# A minibinder against a Planctomycetota archease

The target was an archease domain-containing protein from Planctomycetota, possibly a single domain of a longer chain. The binder was a miniprotein of 65 residues.

Target sequence: MAPGFEFFDHTADLGIRVFALDRWALVPAAVEALYAAIGELVPGRDGEAAGFTFVGTAAASLLRDFMAELLVAFETRAIMLTDVSVRVFEDDRLEVGGSFRPVDHDRSVLLREVKAITYHELSLEKTGAGWEARIIIDI

Starting binder: MIIYTNIRTPDSIIRIIRIEDGGDTYYLVFEGPRDSRDDSDFREDLLRQFRENPEVLRRFRRLLQ

The predicted pose of the binder on its target:
Amino acid sequence: MAPGFEFFDHTADLGIRVFALDRWALVPAAVEALYAAIGELVPGRDGEAAGFTFVGTAAASLLRDFMAELLVAFETRAIMLTDVSVRVFEDDRLEVGGSFRPVDHDRSVLLREVKAITYHELSLEKTGAGWEARIIIDI
Amino acid sequence: MIIYTNIRTPDSIIRIIRIEDGGDTYYLVFEGPRDSRDDSDFREDLLRQFRENPEVLRRFRRLLQ
């Protein structure tokens, strides 16, 4: 099963289901899902190396916290993460690298205002086919 | 290079943004309650710190040009 995501309805909010064969592969798929929820975003050509280290107690919360950091970066600086690589994804630690790039607003289309990445019904579980995470975002 | 660190301790959540530019290193540090579940406070504090530290904002923008 190739990594991917799908949206599902959740009352007035939007659900994201992320899936992959490996746990670490949930991370790039979640990044793609976040930006797809916001719109059809085109990154600019120039990028700056970015790194992320998250320490906590639950893998689902680490993934949510990472997505929330990307949302804040988008909202405050109009930047997006590309070239995502995962060094560590364990129950208590997430390490990710990538390239922050300006969003090309002339070529991008905004579809939704994503207001928050919530903790509501947050899950990350091993499945028979691999791994799955479910994240509810406030739109 | 821009490095984000987010640590949930028993007492607090600590968020650090480290900005490395031309051999210089700058830090933005945020500490909140352990059970903080509202990223809007972090977002507003980040914007405030940029306003109060225009050199840090200028370095951040320069890296992303």

The site centred on a target strand, E48 to V55, and a helix running from R64 to R77, with I79, F100 and Y119 around them. The binder's first strand paired with the target strand through backbone hydrogen bonds, and its two helices covered the adjoining surface.

All structures and outcomes here came from computer prediction, and none was tested by experiment. Each mutant was compared with the parent, meaning the best binder up to that point.

## 1. R37→D

Predicted affinity fell steeply with R37→D. In the parent, this arginine of the binder's first helix lay against target Y119, whereas the mutant could not be placed reliably. Besides shortening the side chain, the mutation put a negative charge beside binder D38 and D39, and that crowding may have disturbed the helix.

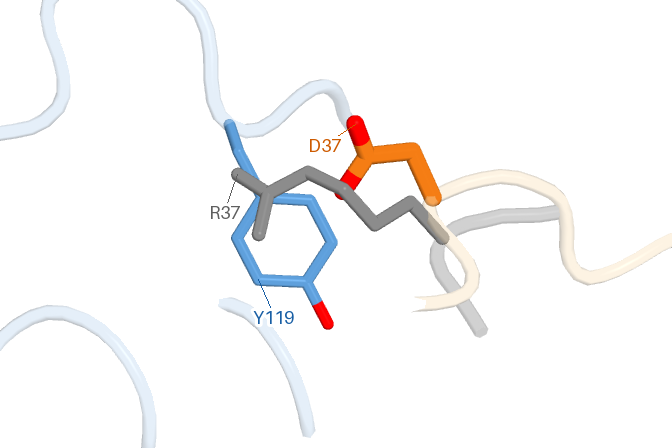
R37→D overlaid on the parent's pose near target Y119, with the old side chain gray, the new one orange and target residues blue. Throughout, dashed lines are the polar contacts of just the one model drawn; only those that persist from model to model count as bonds in the text.

## 2. F60→H

The modelled interaction got weaker with F60→H. From the binder's second helix, the phenylalanine had rested on target R77 and I79; the more polar histidine found no lasting contact. The binder shifted, gaining hydrogen bonds to target R77 and E69, while binder I2 lost its backbone pairing with target A49. A nonpolar ring here probably helped seat the binder.

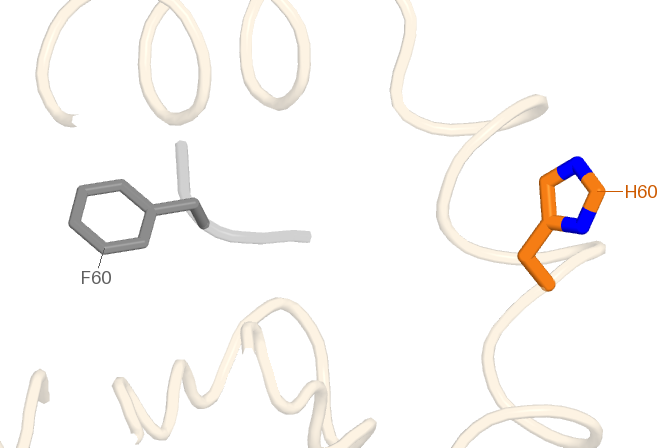
F60→H, with the parent overlaid on the mutant's pose and no target residue near enough to draw.

## 3. L57→K

L57→K was predicted to be very harmful. This leucine, also in the second helix, had leaned on target R77, and with lysine no dependable binding arrangement emerged. A likely cause was the positive charge introduced beside the arginine, where a neutral hydrocarbon had been.

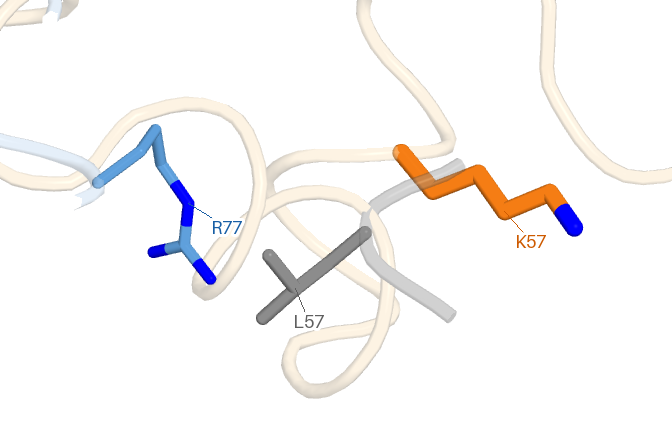
L57→K overlaid on the parent's pose, beside target R77.

## 4. D38→E

Predicted affinity rose with D38→E. The aspartate, in the binder's first helix, had made no persistent target contact. Glutamate formed a salt bridge with target R64 and both touched and hydrogen-bonded to target Y119. Its extra methylene apparently supplied the necessary reach, outweighing the nearby negative charge of target D65. Binder R37 lost its contact with Y119, suggesting that this contact alone did not explain the first mutant. The D38→E mutant became the parent.

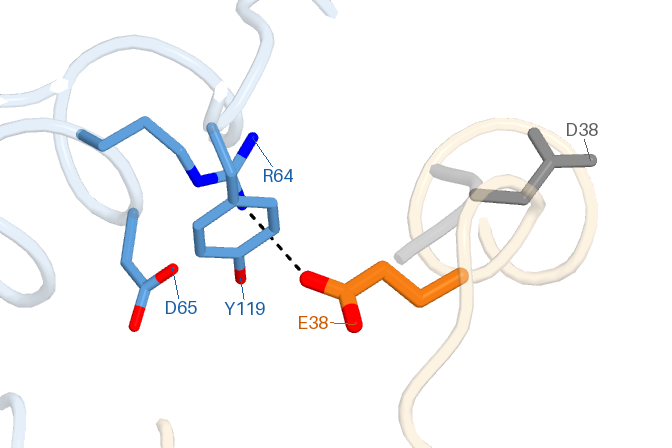
D38→E with target R64, D65 and Y119.

## 5. Y4→E

With Y4→E, the modelled interaction got much weaker. In the middle of the binder's first strand, Y4 had paired through its backbone with target G51 and T53, nestled against target F52 and F100, and hydrogen-bonded to target R77. The mutant had no trustworthy placement. A charged carboxylate was presumably a poor substitute for a broad ring among phenylalanines.

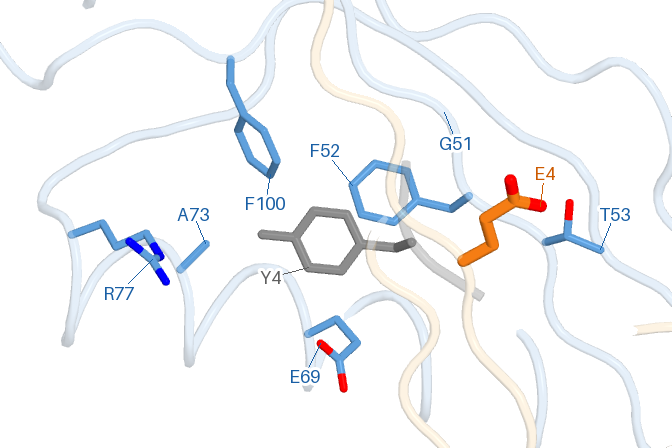
Y4→E among target residues including F52, E69, R77 and F100.

## 6. R43→A

Predicted affinity was far lower for R43→A. The arginine had stretched from the binder's first helix across target V72, E75 and T76, forming a salt bridge with E75. With alanine, the model could not settle on a complex. Charge and side-chain surface were removed together, so either loss could have been responsible.

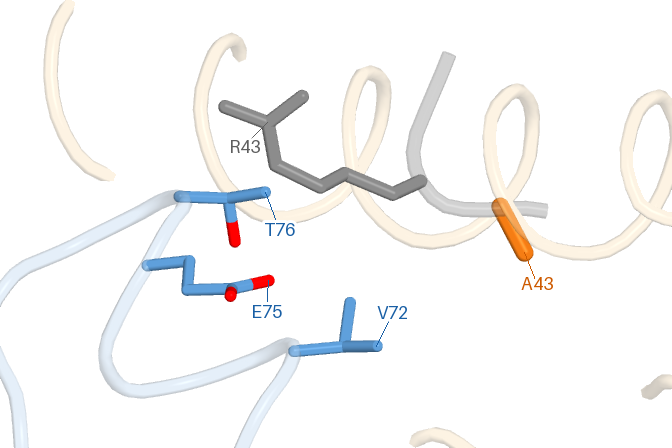
R43→A overlaid on the parent's pose, with target V72, E75 and T76.

## 7. Y4→I

Y4→I sharply lowered predicted affinity. Isoleucine is hydrophobic and well suited to strands, yet the mutant's position on the target was uncertain. Taken with the glutamate mutant, this suggested that the surface formed by target F52 and F100 called for tyrosine's size, flat ring or hydroxyl, and that hydrophobicity alone was insufficient.

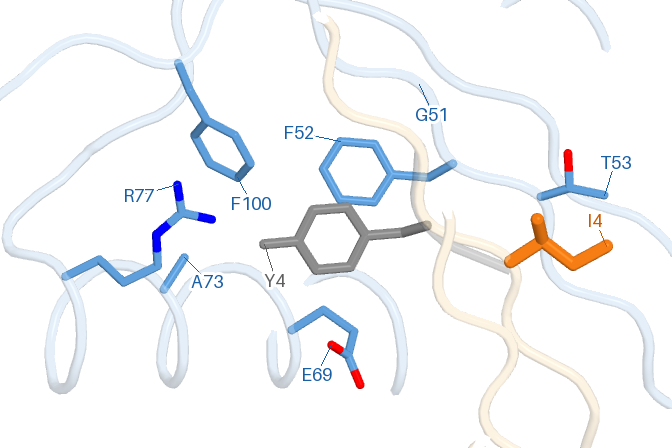
Y4→I with target residues including F52, R77 and F100.

## 8. R8→Y

The modelled interaction weakened greatly with R8→Y. At the end of the binder's first strand, R8 had paired through its backbone with target V55, formed a salt bridge with target D65 and hydrogen-bonded to target Y119. Tyrosine yielded no credible complex. The arginine's charge and flexible reach were probably worth more than any repulsion from nearby target R64.

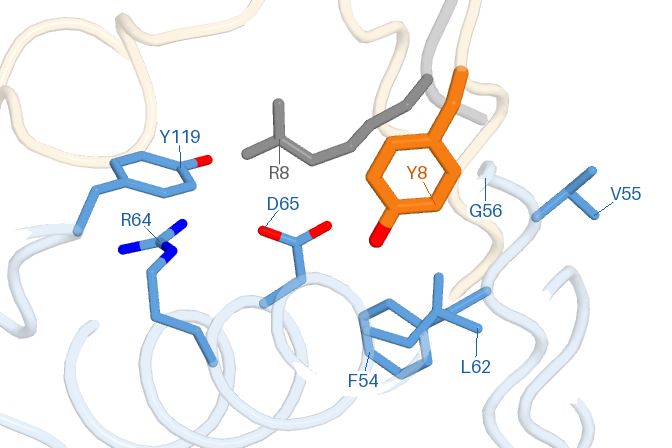
R8→Y overlaid on the parent's pose, with target residues including V55, R64, D65 and Y119.

## 9. I3→T

I3→T was predicted to be very helpful. Both residues, in the binder's first strand, only grazed target G51. Nearby, binder M1 gained contact with target A49 and A50, while binder R61 came close to the like charge of target R77. Threonine retains the branching that strands favor and may have let the strand's tip settle, but the contacts did not account for so large a gain. This mutant, which also carried D38→E, became the parent.

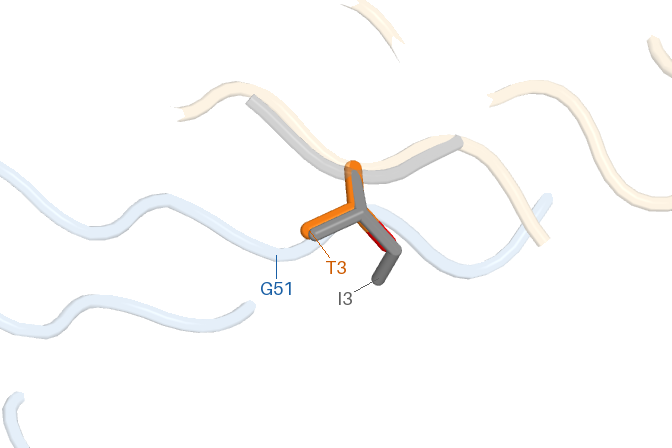
I3→T beside target G51.

## 10. Y4→I

In the new parent, Y4→I again made the modelled interaction much weaker. Here the tyrosine had lain against target F52, E69 and F100, and its replacement left the binder without a reliable placement. This parent had no hydrogen bond from Y4 to target R77, which pointed to the ring's fit as the likelier requirement.

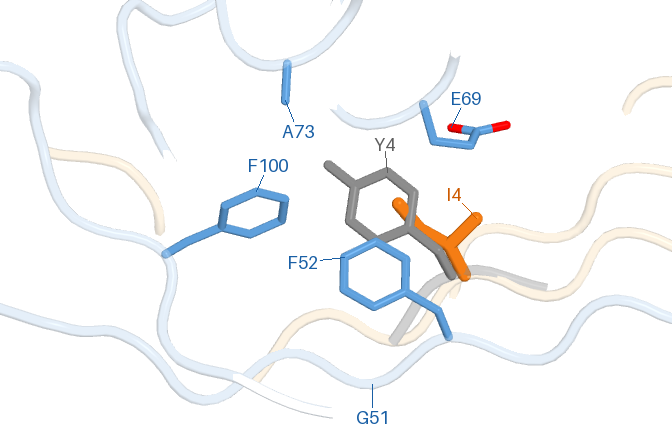
Y4→I with target residues including F52, E69 and F100.

## 11. R43→A

Repeated in this parent, R43→A caused another large fall in predicted affinity. Without the arginine's salt bridge to target E75 and its contacts with target V72 and T76, the complex was again poorly defined. The gain from I3→T evidently could not compensate.

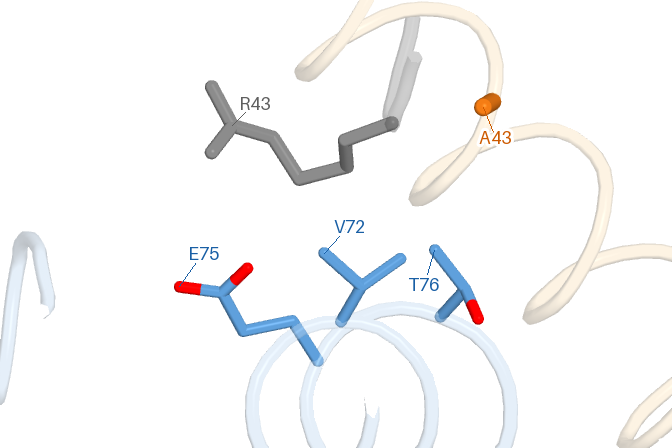
R43→A overlaid on the parent's pose, facing target V72, E75 and T76.

## 12. N6→V

Predicted affinity was much lower with N6→V. In the binder's first strand, valine kept the asparagine's backbone bonds to target T53 and V55 and its contact with target F54, and also reached target E69. However, binder Y4 lost contact with E69, and binder E38 lost its salt bridge to target R64. A branched, nonpolar group beside the acidic E69 may have upset the neighboring fit.

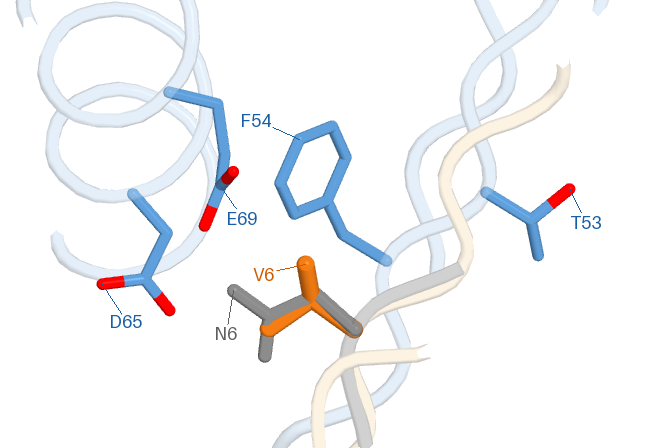
N6→V with target T53, F54, D65 and E69.

## 13. I7→E

I7→E was predicted to be strongly harmful. At this first-strand position, glutamate made fuller contact with target V55 than isoleucine had, but binder E38 lost its salt bridge to target R64 and no longer lay against target Y119. Glutamate favors strands less and is a poor partner for valine, so the damage may have spread from a less stable strand.

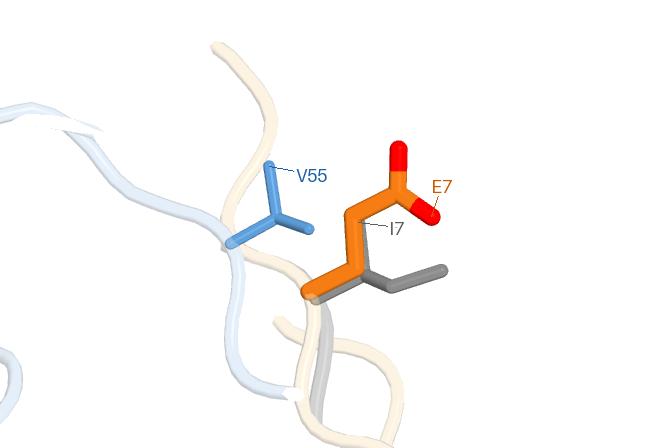
I7→E beside target V55.

## 14. T5→Y

Predicted affinity was essentially unchanged by T5→Y. The threonine, in the binder's first strand, had only brushed target T53, whereas tyrosine rested against it. Binder T3 and I7 also gained contact with target G51 and V55. This face of the strand seemed to have room for a ring without rewarding it, and the parent was retained.

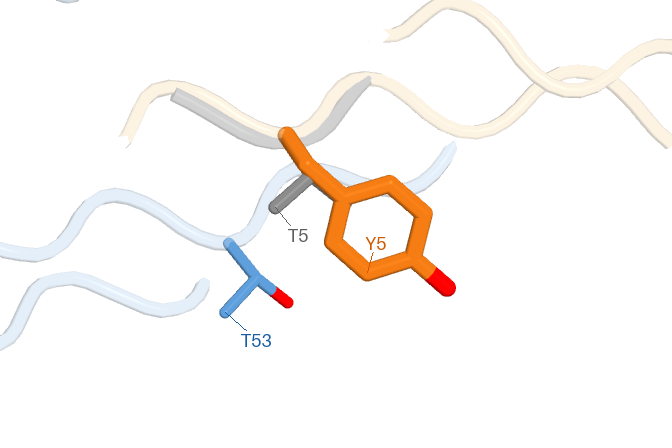
T5→Y beside target T53.

## 15. F50→L

The modelled interaction got far weaker with F50→L. From the binder's first helix, the phenylalanine had met target R77, which leucine did not consistently reach. Binder L64 picked up contact with R77, but binder F60 lost target I79 and binder I2 lost target E48. An aromatic face can interact favorably with arginine, and this one may also have supported neighboring side chains.

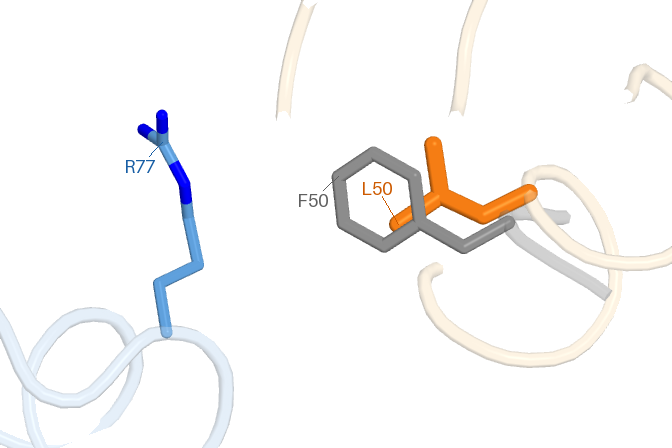
F50→L near target R77.

## 16. D21→E

Predicted affinity fell heavily with D21→E. Neither acid, in the binder's second strand, held a contact with the target, so the interface offered no explanation. An effect on the binder's own fold was possible, since aspartate often supports turns better than glutamate does.

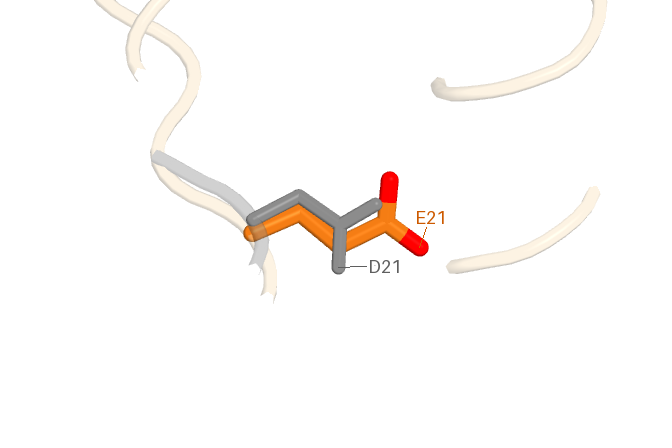
D21→E, with no target residue close enough to be shown.

## 17. D39→S

D39→S was predicted to do substantial harm. The aspartate, in the binder's first helix, had formed a salt bridge with target R64, which neutral serine cannot do, and the mutant could not be docked with confidence. Binder E38 remained available but was apparently not enough to secure this edge alone.

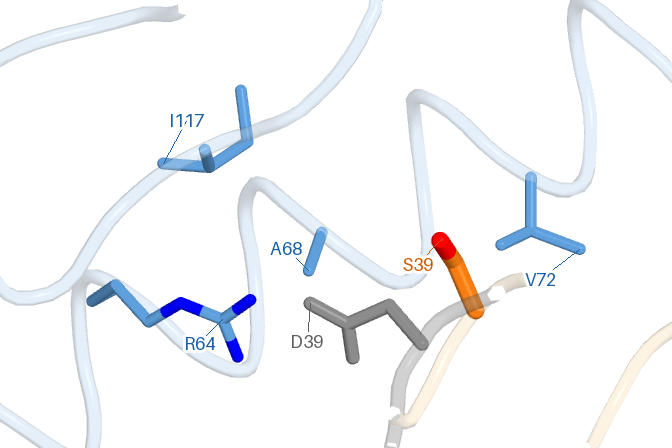
D39→S with target R64, A68, V72 and I117.

## 18. R61→H

R61→H was predicted to be harmless, though it brought no clear gain. In the binder's second helix, R61 had sat near the like charge of target R77. Histidine instead touched that arginine and hydrogen-bonded to it. The original repulsion may have been mild and screened by water. The parent stayed in place.

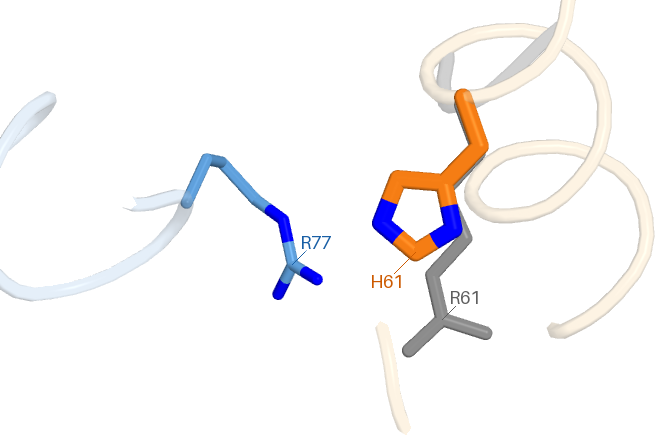
R61→H beside target R77.

## 19. F60→Q

Predicted affinity was far lower with F60→Q. The second-helix phenylalanine had covered target R77 and I79, and glutamine left no well-defined complex. Together with the earlier histidine mutant, this suggested that the position needed a large nonpolar side chain and tolerated polar ones poorly.

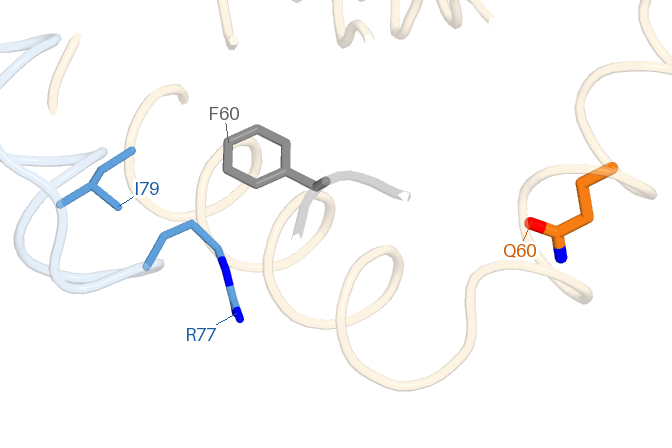
F60→Q overlaid on the parent's pose, with target R77 and I79.

## What the predictions favored

The best design was I3→T/D38→E. Its predicted affinity was far higher than that of the starting binder, and its interface was modelled with confidence.

Final binder: MITYTNIRTPDSIIRIIRIEDGGDTYYLVFEGPRDSREDSDFREDLLRQFRENPEVLRRFRRLLQ

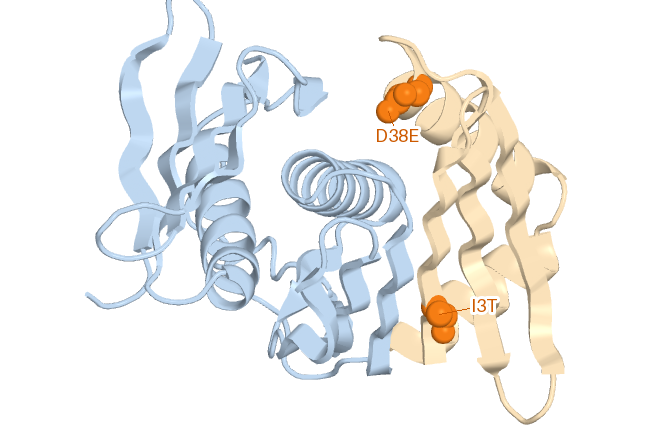
The final complex, with the target pale blue, the binder pale orange and the side chains changed by I3→T/D38→E as orange spheres.

The predictions favored a binder strand paired with target A49 to V55, with Y4 setting its ring against target F52 and F100. Along that strand they preferred threonine to isoleucine at position 3, asparagine to valine at 6, and isoleucine to glutamate at 7.

Around the target helix, they favored complementary charges with enough reach: binder R8 for target D65, binder E38 and D39 for target R64, and binder R43 for target E75. Near target R77 and I79, they favored aromatic F50 and F60 and nonpolar L57. Binder F42, L46, L47 and L64 also contributed nonpolar contacts but were never varied.

The changes to avoid, by these predictions, were removing those rings or salt bridges, putting lysine at binder position 57 or polar residues at 60, and placing aspartate at 37. Even lengthening binder D21, away from the interface, was costly. Added contacts at binder positions 5 and 61 brought no predicted benefit, so a fuller interface was not in itself a better one.